Edits to an antibody Fv modelled against a Paracoccus AsnC family transcriptional regulator

Target sequence, possibly a single domain of the regulator: MRAVFVQFRCEPGRTYQVAEAIYDREVVSELYSTSGDFDLIAKVYIPEDQDVGRFLSDRLFDIPHISRTLTTMTFRAF

Starting Fv, heavy and light variable domains: VH: EVQLQQSGAELVRPGALVKLSCKASGFTYKLLEDHWVKQRPEQGLELIGWIVPALGLIIYDPKFQDKASITADTSSNTAYLQLSSLTSEDTAVYYCARGRSLVLLYWGQGTTLTVSS VL: DIKMTQSPSSMSASLGESVTITCKASRDIDNYVSWYQQKPWKSPKTLIYYADKLADGVPSRFSGSGSGQDYSLTISSLESDDTATYYCLQNYDDLVTFGSGTKLELK

In silico complex, binder last:
């Protein structure tokens, strides 16, 4: 399992509904609201034998009312 | 079976503070909403606000932002509504409701608050 | 904020008739509307969610319809136990808002 961080920008007024949908997909370990250019940040554990882009698209990016995402890959935990 | 049990009726003086409770049982979902709704005598329903304890999210209707404080205790599966600086306008029945996706699926029995001078 | 204009404010009907209660939203709410029944001296009960989906245990003589800004609740084959106040609710955004209610009495 490897961790990636995904930030979500949501359509105005729809952040909670996106967060609820993300949580219901049962693929995120942590989910937070954030300030700045994005509304949410999620920590996602992905099996090491799976493509990150496809995994996220199949499980998260079909959720309505997401206007933008930013995926941050990780290399090493300290 | 889902059940919401609210605390008993309150009779209080103007200027006082009261804390109402709503204990839920029978839910298995991690992500649930607790809503608080006010109904004055012979009036309609109005939202006070809602909380999602799992997310630490609390939303208030602006009318109640300086009147109400919503909290929850996840270990006891209980939501709380605190009302401050009470006046006769706060005399009402207060309902809790639990749901998902902002649908108020299950309702408590209501708590009657009477503020008398 | 999204306003819900509910009509009529009150109505009377006879046993066995059908009635329709309407709610108009101040903007398109994409079927994010629910309907509640409150009998005298009782807490509200959920009837319909997502415009037309029946809540568990609700008889099929209750139905919801609509789209965009215009939604309705229809109660067919009225029974005396249907005497209640009915509320719509928009749950499109974070500040859910209720309609003003429709008081239904059976003649």
């Amino acid at each position: 399992m490897r961790a990636v961080f995904v930030q979500f920008r949501c359509e105005p007024g729809r952040t909670y509904q996106v967060a609820e949908a993300i949580y219901d997909r049962e693929v995120v370990s942590e989910l937070y609201s954030t300030s700045g250019d994005f509304d949410l940040i999620a920590k996602v554990y992905i099996p090491e034998d799976q493509d990150v882009g496809r995994f996220l698209s199949d499980r998260l990016f079909d959720i309505p009312h997401i206007s933008r995402t930013l995926t941050t890959m990780t290399f090493r935990a300290f | 079976e889902v059940q919401l049990q609210q605390s008993g009726a309150e009779l209080v003086r103007p200027g006082a503070l009261v804390k109402l409770s709503c204990k839920a049982s029978g839910f298995t979902y991690k992500l649930l909403e607790d809503h608080w709704v006010k109904q004055r005598p012979e009036q309609g329903l109005e939202l006070i606000g809602w909380i999602v304890p799992a997310l630490g999210l609390i939303i208030y209707d602006p009318k109640f932002q300086d009147k109400a404080s919503i909290t929850a205790d996840t270990s006891s599966n209980t939501a709380y509504l605190q009302l401050s600086s009470l006046t006769s306008e706060d005399t009402a029945v207060y309902y809790c409701a639990r749901g998902r996706s902002l649908v108020l699926l299950y309702w408590g029995q209501g708590t009657t608050l009477t503020v008398s001078s | 904020d999204i306003k819900m204009t509910q009509s009529p404010s009150s109505m009377s009907a006879s046993l066995g008739e059908s009635v329709t209660i309407t709610c108009k939203a101040s903007r398109d709410i994409d079927n994010y509307v629910s309907w509640y029944q409150q009998k005298p001296w009782k807490s509200p009960k959920t009837l319909i969610y997502y415009a037309d989906k029946l809540a568990d245990g609700v008889p099929s003589r209750f139905s919801g319809s609509g789209s965009g800004q215009d939604y309705s609740l229809t109660i067919s084959s009225l029974e005396s136990d249907d005497t209640a106040t009915y509320y719509c609710l928009q749950n499109y955004d974070d500040l859910v808002t209720f309609g003003s209610g429709t008081k239904l009495e059976l003649k």

The site on the target centred on a helix carrying T15, Y16, Q17, A19, E20, Y23 and D24. It also took in the preceding loop residues G13 and R14 and the strand residues L31, Y32, S33 and L40. Numbering runs sequentially along each chain, and binder residues are marked heavy or light. All structures and outcomes here were predicted by computation, and none was checked by experiment.

1. Light Y92D, in CDR-L3, raised predicted affinity over the starting design. The tyrosine had packed against target R14, with backbone hydrogen bonds to R14 and Q17. Aspartate kept those bonds, formed a salt bridge with R14 and added a hydrogen bond to Q17, suggesting that this arginine was better served by an opposite charge than by a ring. Elsewhere, heavy L55 and G56 gained backbone hydrogen bonds to target S33, while heavy R100 lost its salt bridge to target E20. The mutant became the best design so far.

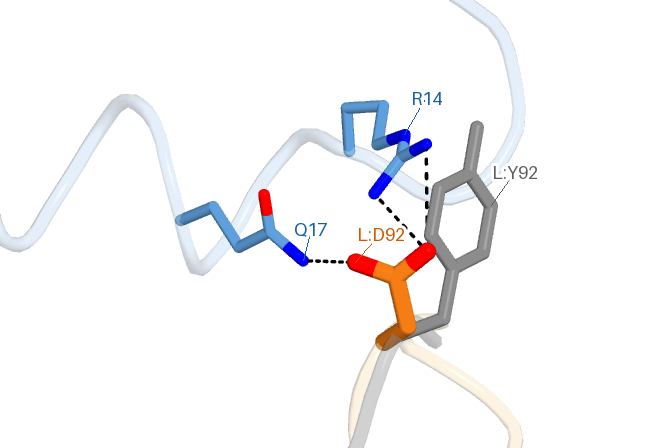
Light Y92D beside target R14 and Q17, with the old side chain gray, the new one orange and the target's residues blue. Throughout, dashed lines are the polar contacts of just the one model drawn; the text follows the consensus of the predictions, so the two can differ.

2. With light D94Q, predicted affinity fell sharply. The aspartate, also in CDR-L3, had lain against target G13 and T15, made a main-chain hydrogen bond with G13 and hydrogen-bonded to the backbone of T15 and Y16. A short carboxylate is well suited to the exposed amide groups at the start of a helix, and the longer, neutral glutamine probably could not stand in for it. The mutant had no reliable modelled pose and was set aside.

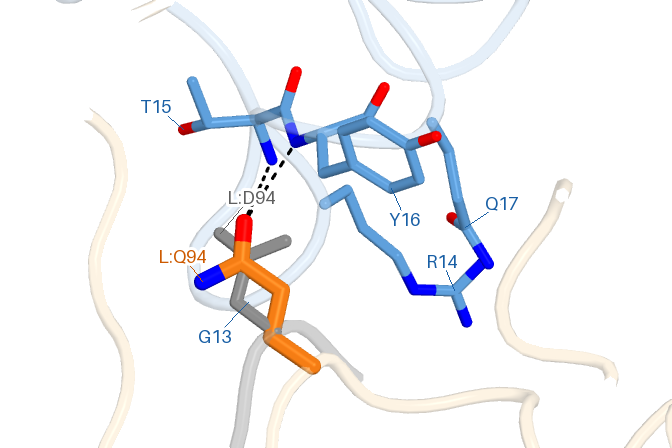
Light D94Q with target G13, R14, T15, Y16 and Q17.

3. Heavy L55I, in CDR-H2, brought a large rise in predicted affinity. Leucine had packed on target Y16 and L31. Isoleucine packed on target L31 and Y32 instead and kept the main-chain hydrogen bond with S33. Heavy L57 gained contact with target T15, although heavy G56 lost its bond to S33. Branching nearer the backbone may have fitted the side chain better to the target's strand. This edit was carried forward alongside light Y92D.

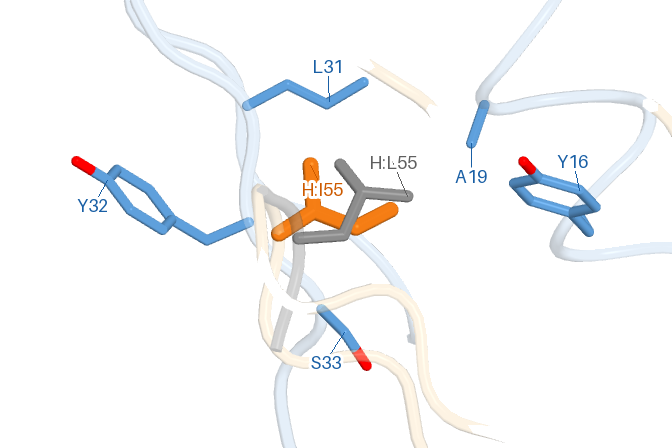
Heavy L55I with target Y16, A19, L31, Y32 and S33.

4. Light D94V lowered predicted affinity steeply, and the edit was dropped. No trustworthy pose emerged, so new contacts could not be read. Valine's side chain cannot accept hydrogen bonds, which presumably left the backbone of target T15 and Y16 without the partner that aspartate had supplied.

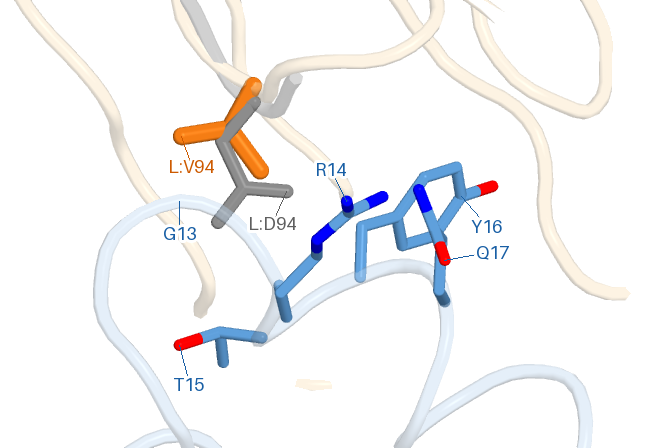
Light D94V laid onto the earlier design's pose, with target G13, R14, T15, Y16 and Q17.

5. After heavy S101F, in CDR-H3, predicted affinity fell far below that of the best design so far. Serine had hydrogen-bonded to target E20, whereas phenylalanine only packed against it. Replacing a hydroxyl with a bulky nonpolar ring beside a carboxylate was the likely cost, and serine stayed.

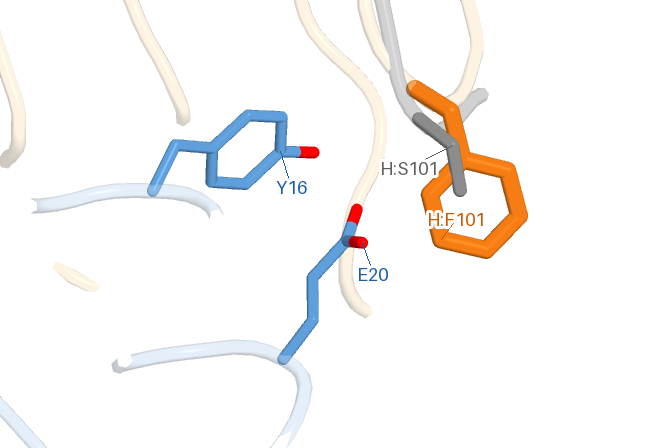
Heavy S101F with target Y16 and E20.

6. Heavy L102S reduced predicted affinity. This CDR-H3 leucine had packed on target Y16, which the smaller serine scarcely reached. A new backbone hydrogen bond from heavy S101 to Y16 apparently did not make up for the lost hydrophobic cover, and leucine was retained.

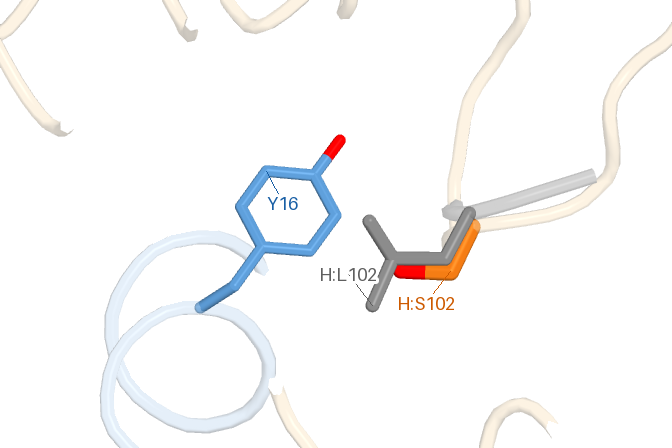
Heavy L102S with target Y16.

7. Predicted affinity rose with heavy L31F, in CDR-H1. Leucine had packed on target E20 and Y23 and made a backbone hydrogen bond to Y16. Phenylalanine gave up that bond but spread across Y16, A19, E20 and Y23, probably covering the helix face more fully. Heavy R100 also gained a salt bridge to target D24, heavy S101 a backbone bond to Y16, and light D92 a hydrogen bond to Q17. Heavy E33 no longer sat close to the like charge of target E20. The mutant, now holding light Y92D, heavy L55I and heavy L31F, became the best design so far.

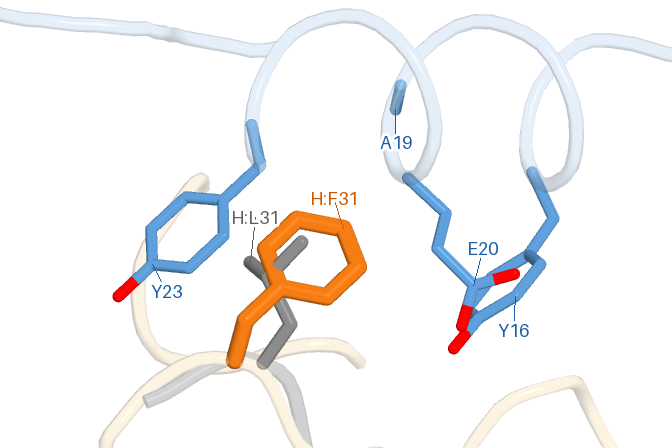
Heavy L31F with target Y16, A19, E20 and Y23.

8. Light D92Y, a return to the starting residue, caused a large fall in predicted affinity. Tyrosine packed on target R14 and H65 and hydrogen-bonded to E11, but the salt bridge to R14 was gone. The pose shifted, heavy I55 lost its hold on target L31, Y32 and S33, and heavy E33 moved near target E20 again. The aspartate, which was kept, may therefore have helped to orient the whole Fv.

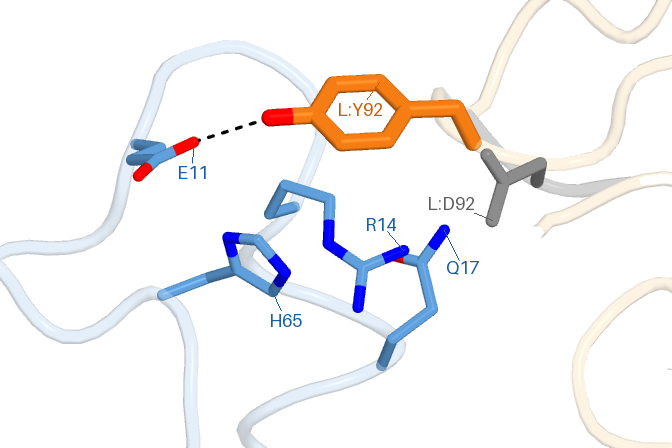
Light D92Y with target E11, R14, Q17 and H65.

9. For light D93V, in CDR-L3, predicted affinity dropped sharply. Aspartate had packed on target G13, while valine only grazed G13, R14 and Q17. On either side, light D92 lost a hydrogen bond to target Q17 and light D94 lost its packing on T15. The edit may have unsettled the loop, and it was not kept.

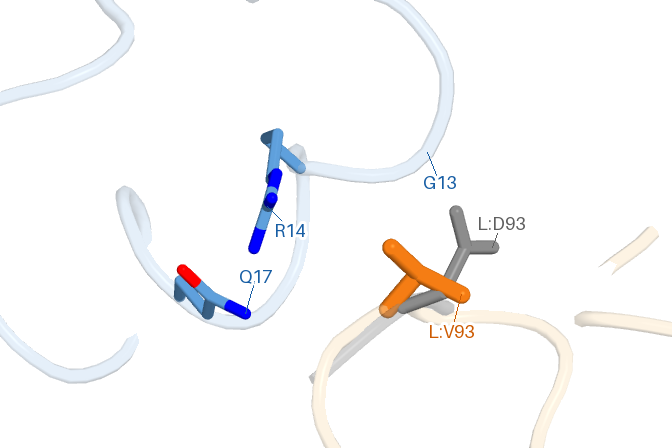
Light D93V with target G13, R14 and Q17.

10. Heavy E33W, in CDR-H1, lowered predicted affinity. Glutamate had both packed on target Y16 and hydrogen-bonded to it, and tryptophan preserved only the packing. The polar bond seemed to be worth more than a larger ring, so glutamate remained.

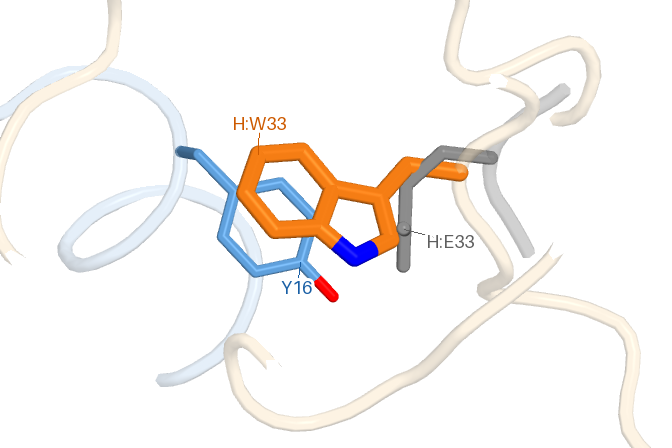
Heavy E33W with target Y16.

11. Predicted affinity fell steeply with heavy R100K, in CDR-H3. Like arginine, lysine formed salt bridges with target E20 and D24, although neighbouring heavy S101 lost its backbone bond to target Y16. These contacts did not explain so large a fall. Arginine stayed, its broad guanidinium group perhaps spanning the acids better.

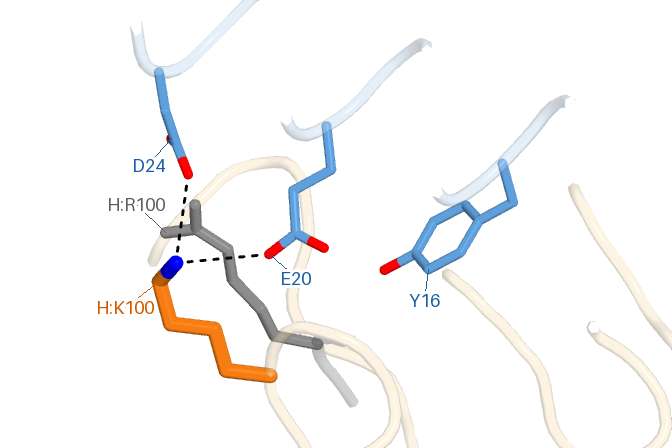
Heavy R100K with target Y16, E20 and D24.

12. Heavy G56H, in CDR-H2, cut predicted affinity severely and was discarded. Glycine and histidine each made only marginal contact with target S33, so the contacts offered no explanation. The loop might have needed a backbone shape that glycine adopts more easily.

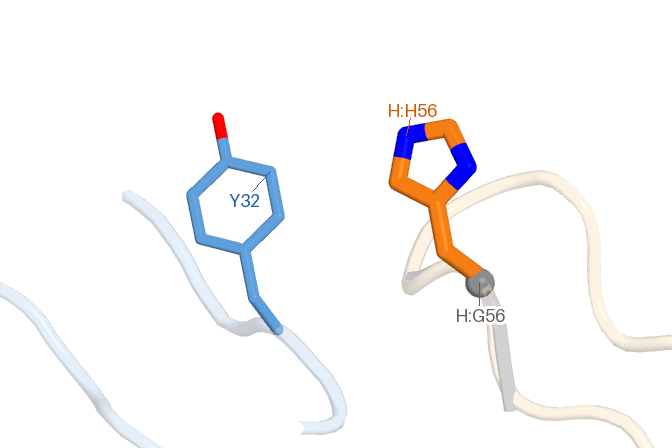
Heavy G56H with target Y32.

13. Light D92Q produced a large drop in predicted affinity. Glutamine kept the backbone hydrogen bond to target R14 but lost the salt bridge and the bonds to Q17. As with tyrosine here, heavy I55 came away from the target's strand and heavy E33 approached target E20. Both neutral replacements pointed to a need for the negative charge, and aspartate stayed.

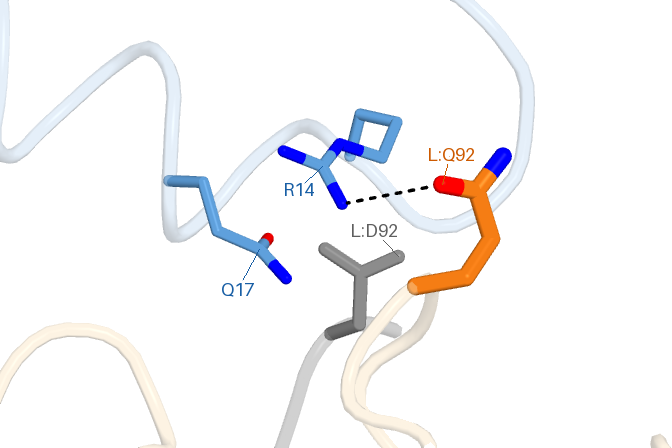
Light D92Q with target R14 and Q17.

14. With light D94T, predicted affinity fell far, and the edit was not adopted. The mutant could not be placed on the target with confidence. Threonine's hydroxyl can accept a hydrogen bond, but it seemed a poor substitute for a carboxylate against the backbone of target T15 and Y16.

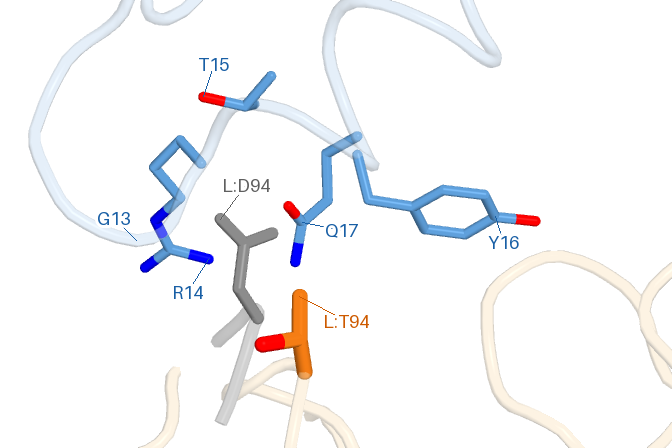
Light D94T with target G13, R14, T15, Y16 and Q17.

15. Light D94N sent predicted affinity sharply down. Asparagine hydrogen-bonded to target Q17 in place of aspartate's contacts from G13 to Y16, and light D92 lost its backbone bond to Q17. Asparagine is nearly the same shape as aspartate, so the charge itself was probably important at the start of the helix. The best design so far was unchanged.

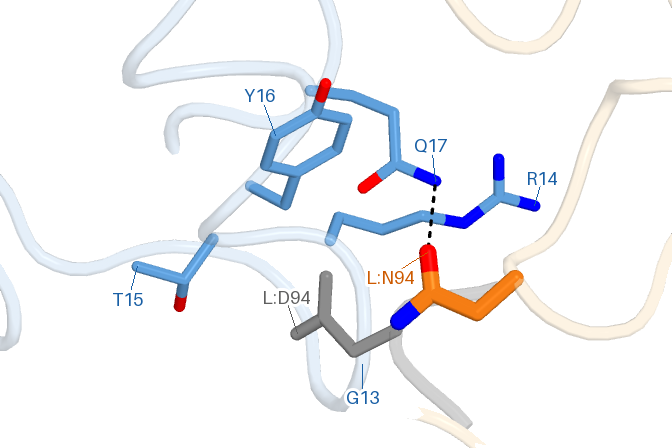
Light D94N with target G13, R14, T15, Y16 and Q17.

16. Under heavy L57Y, in CDR-H2, predicted affinity fell heavily. Tyrosine kept leucine's packing on target T15 and S33 and added Y16. However, light D92, D93 and D94 lost contacts with target Q17, G13 and R14, respectively. The larger ring may have nudged the target away from CDR-L3, and leucine was retained.

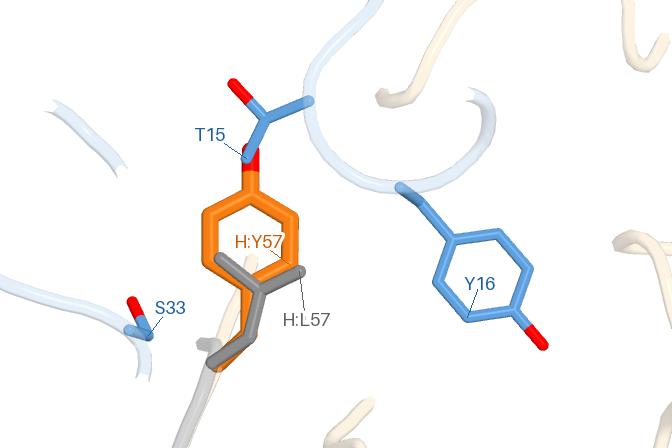
Heavy L57Y with target T15, Y16 and S33.

17. Heavy F31Y led to a large fall in predicted affinity. Tyrosine made a backbone hydrogen bond to target Y16 but packed only on Y23, giving up phenylalanine's packing on Y16, A19 and E20. Heavy R100 also lost its salt bridge to target D24. The added hydroxyl probably kept the ring from settling on the helix, and the edit was dropped.

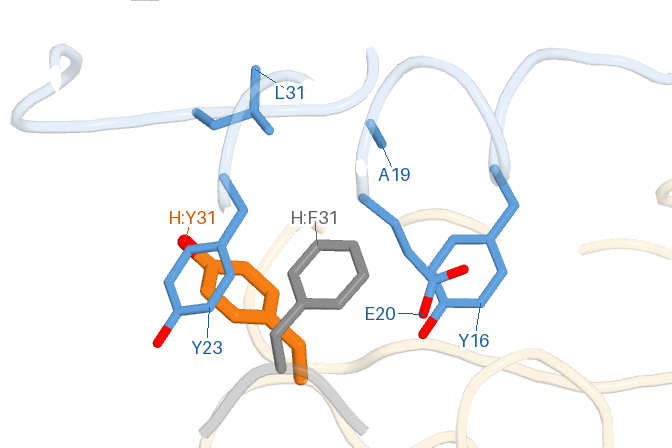
Heavy F31Y with target Y16, A19, E20, Y23 and L31.

The best design overall was mutant 7, carrying light Y92D, heavy L55I and heavy L31F. Its predicted affinity was far above that of the start, and its interface was modelled with confidence.

Final sequence: VH: EVQLQQSGAELVRPGALVKLSCKASGFTYKFLEDHWVKQRPEQGLELIGWIVPAIGLIIYDPKFQDKASITADTSSNTAYLQLSSLTSEDTAVYYCARGRSLVLLYWGQGTTLTVSS VL: DIKMTQSPSSMSASLGESVTITCKASRDIDNYVSWYQQKPWKSPKTLIYYADKLADGVPSRFSGSGSGQDYSLTISSLESDDTATYYCLQNDDDLVTFGSGTKLELK

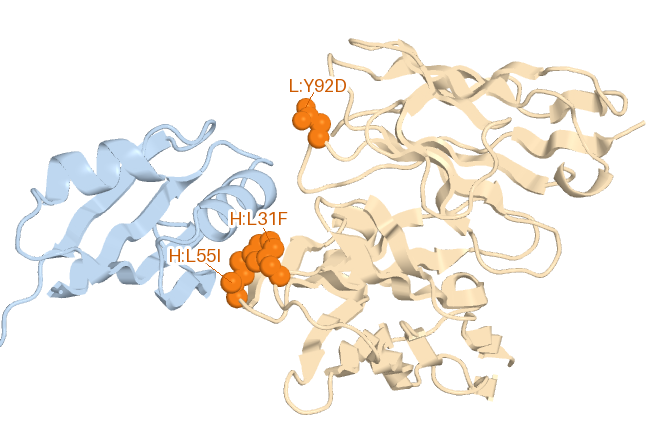
The whole final complex, with the target pale blue, the binder pale orange and the side chains that differ from the start as orange spheres.

Against this target, the predictions favored an acidic CDR-L3 where the loop enters the helix. Light D92 paired with target R14 and Q17, light D93 lay on G13, and light D94 bonded to the backbone of T15 and Y16. Along the helix, they favored phenylalanine at heavy 31, arginine at heavy 100 for target E20 and D24, and serine at heavy 101 for E20. Target Y16 was best served by a hydrogen bond from heavy E33 and hydrophobic cover from heavy L102, with heavy W50 and V52 also packing on it but never varied. At the target's strand, the preferred residues were isoleucine at heavy 55, glycine at heavy 56 and leucine at heavy 57.

The predictions argued against neutralizing any of the CDR-L3 aspartates, shrinking heavy L102, or placing bulky rings at heavy 33, 56, 57 or 101. Even close substitutes were disfavored, including asparagine at light 94, lysine at heavy 100 and tyrosine at heavy 31.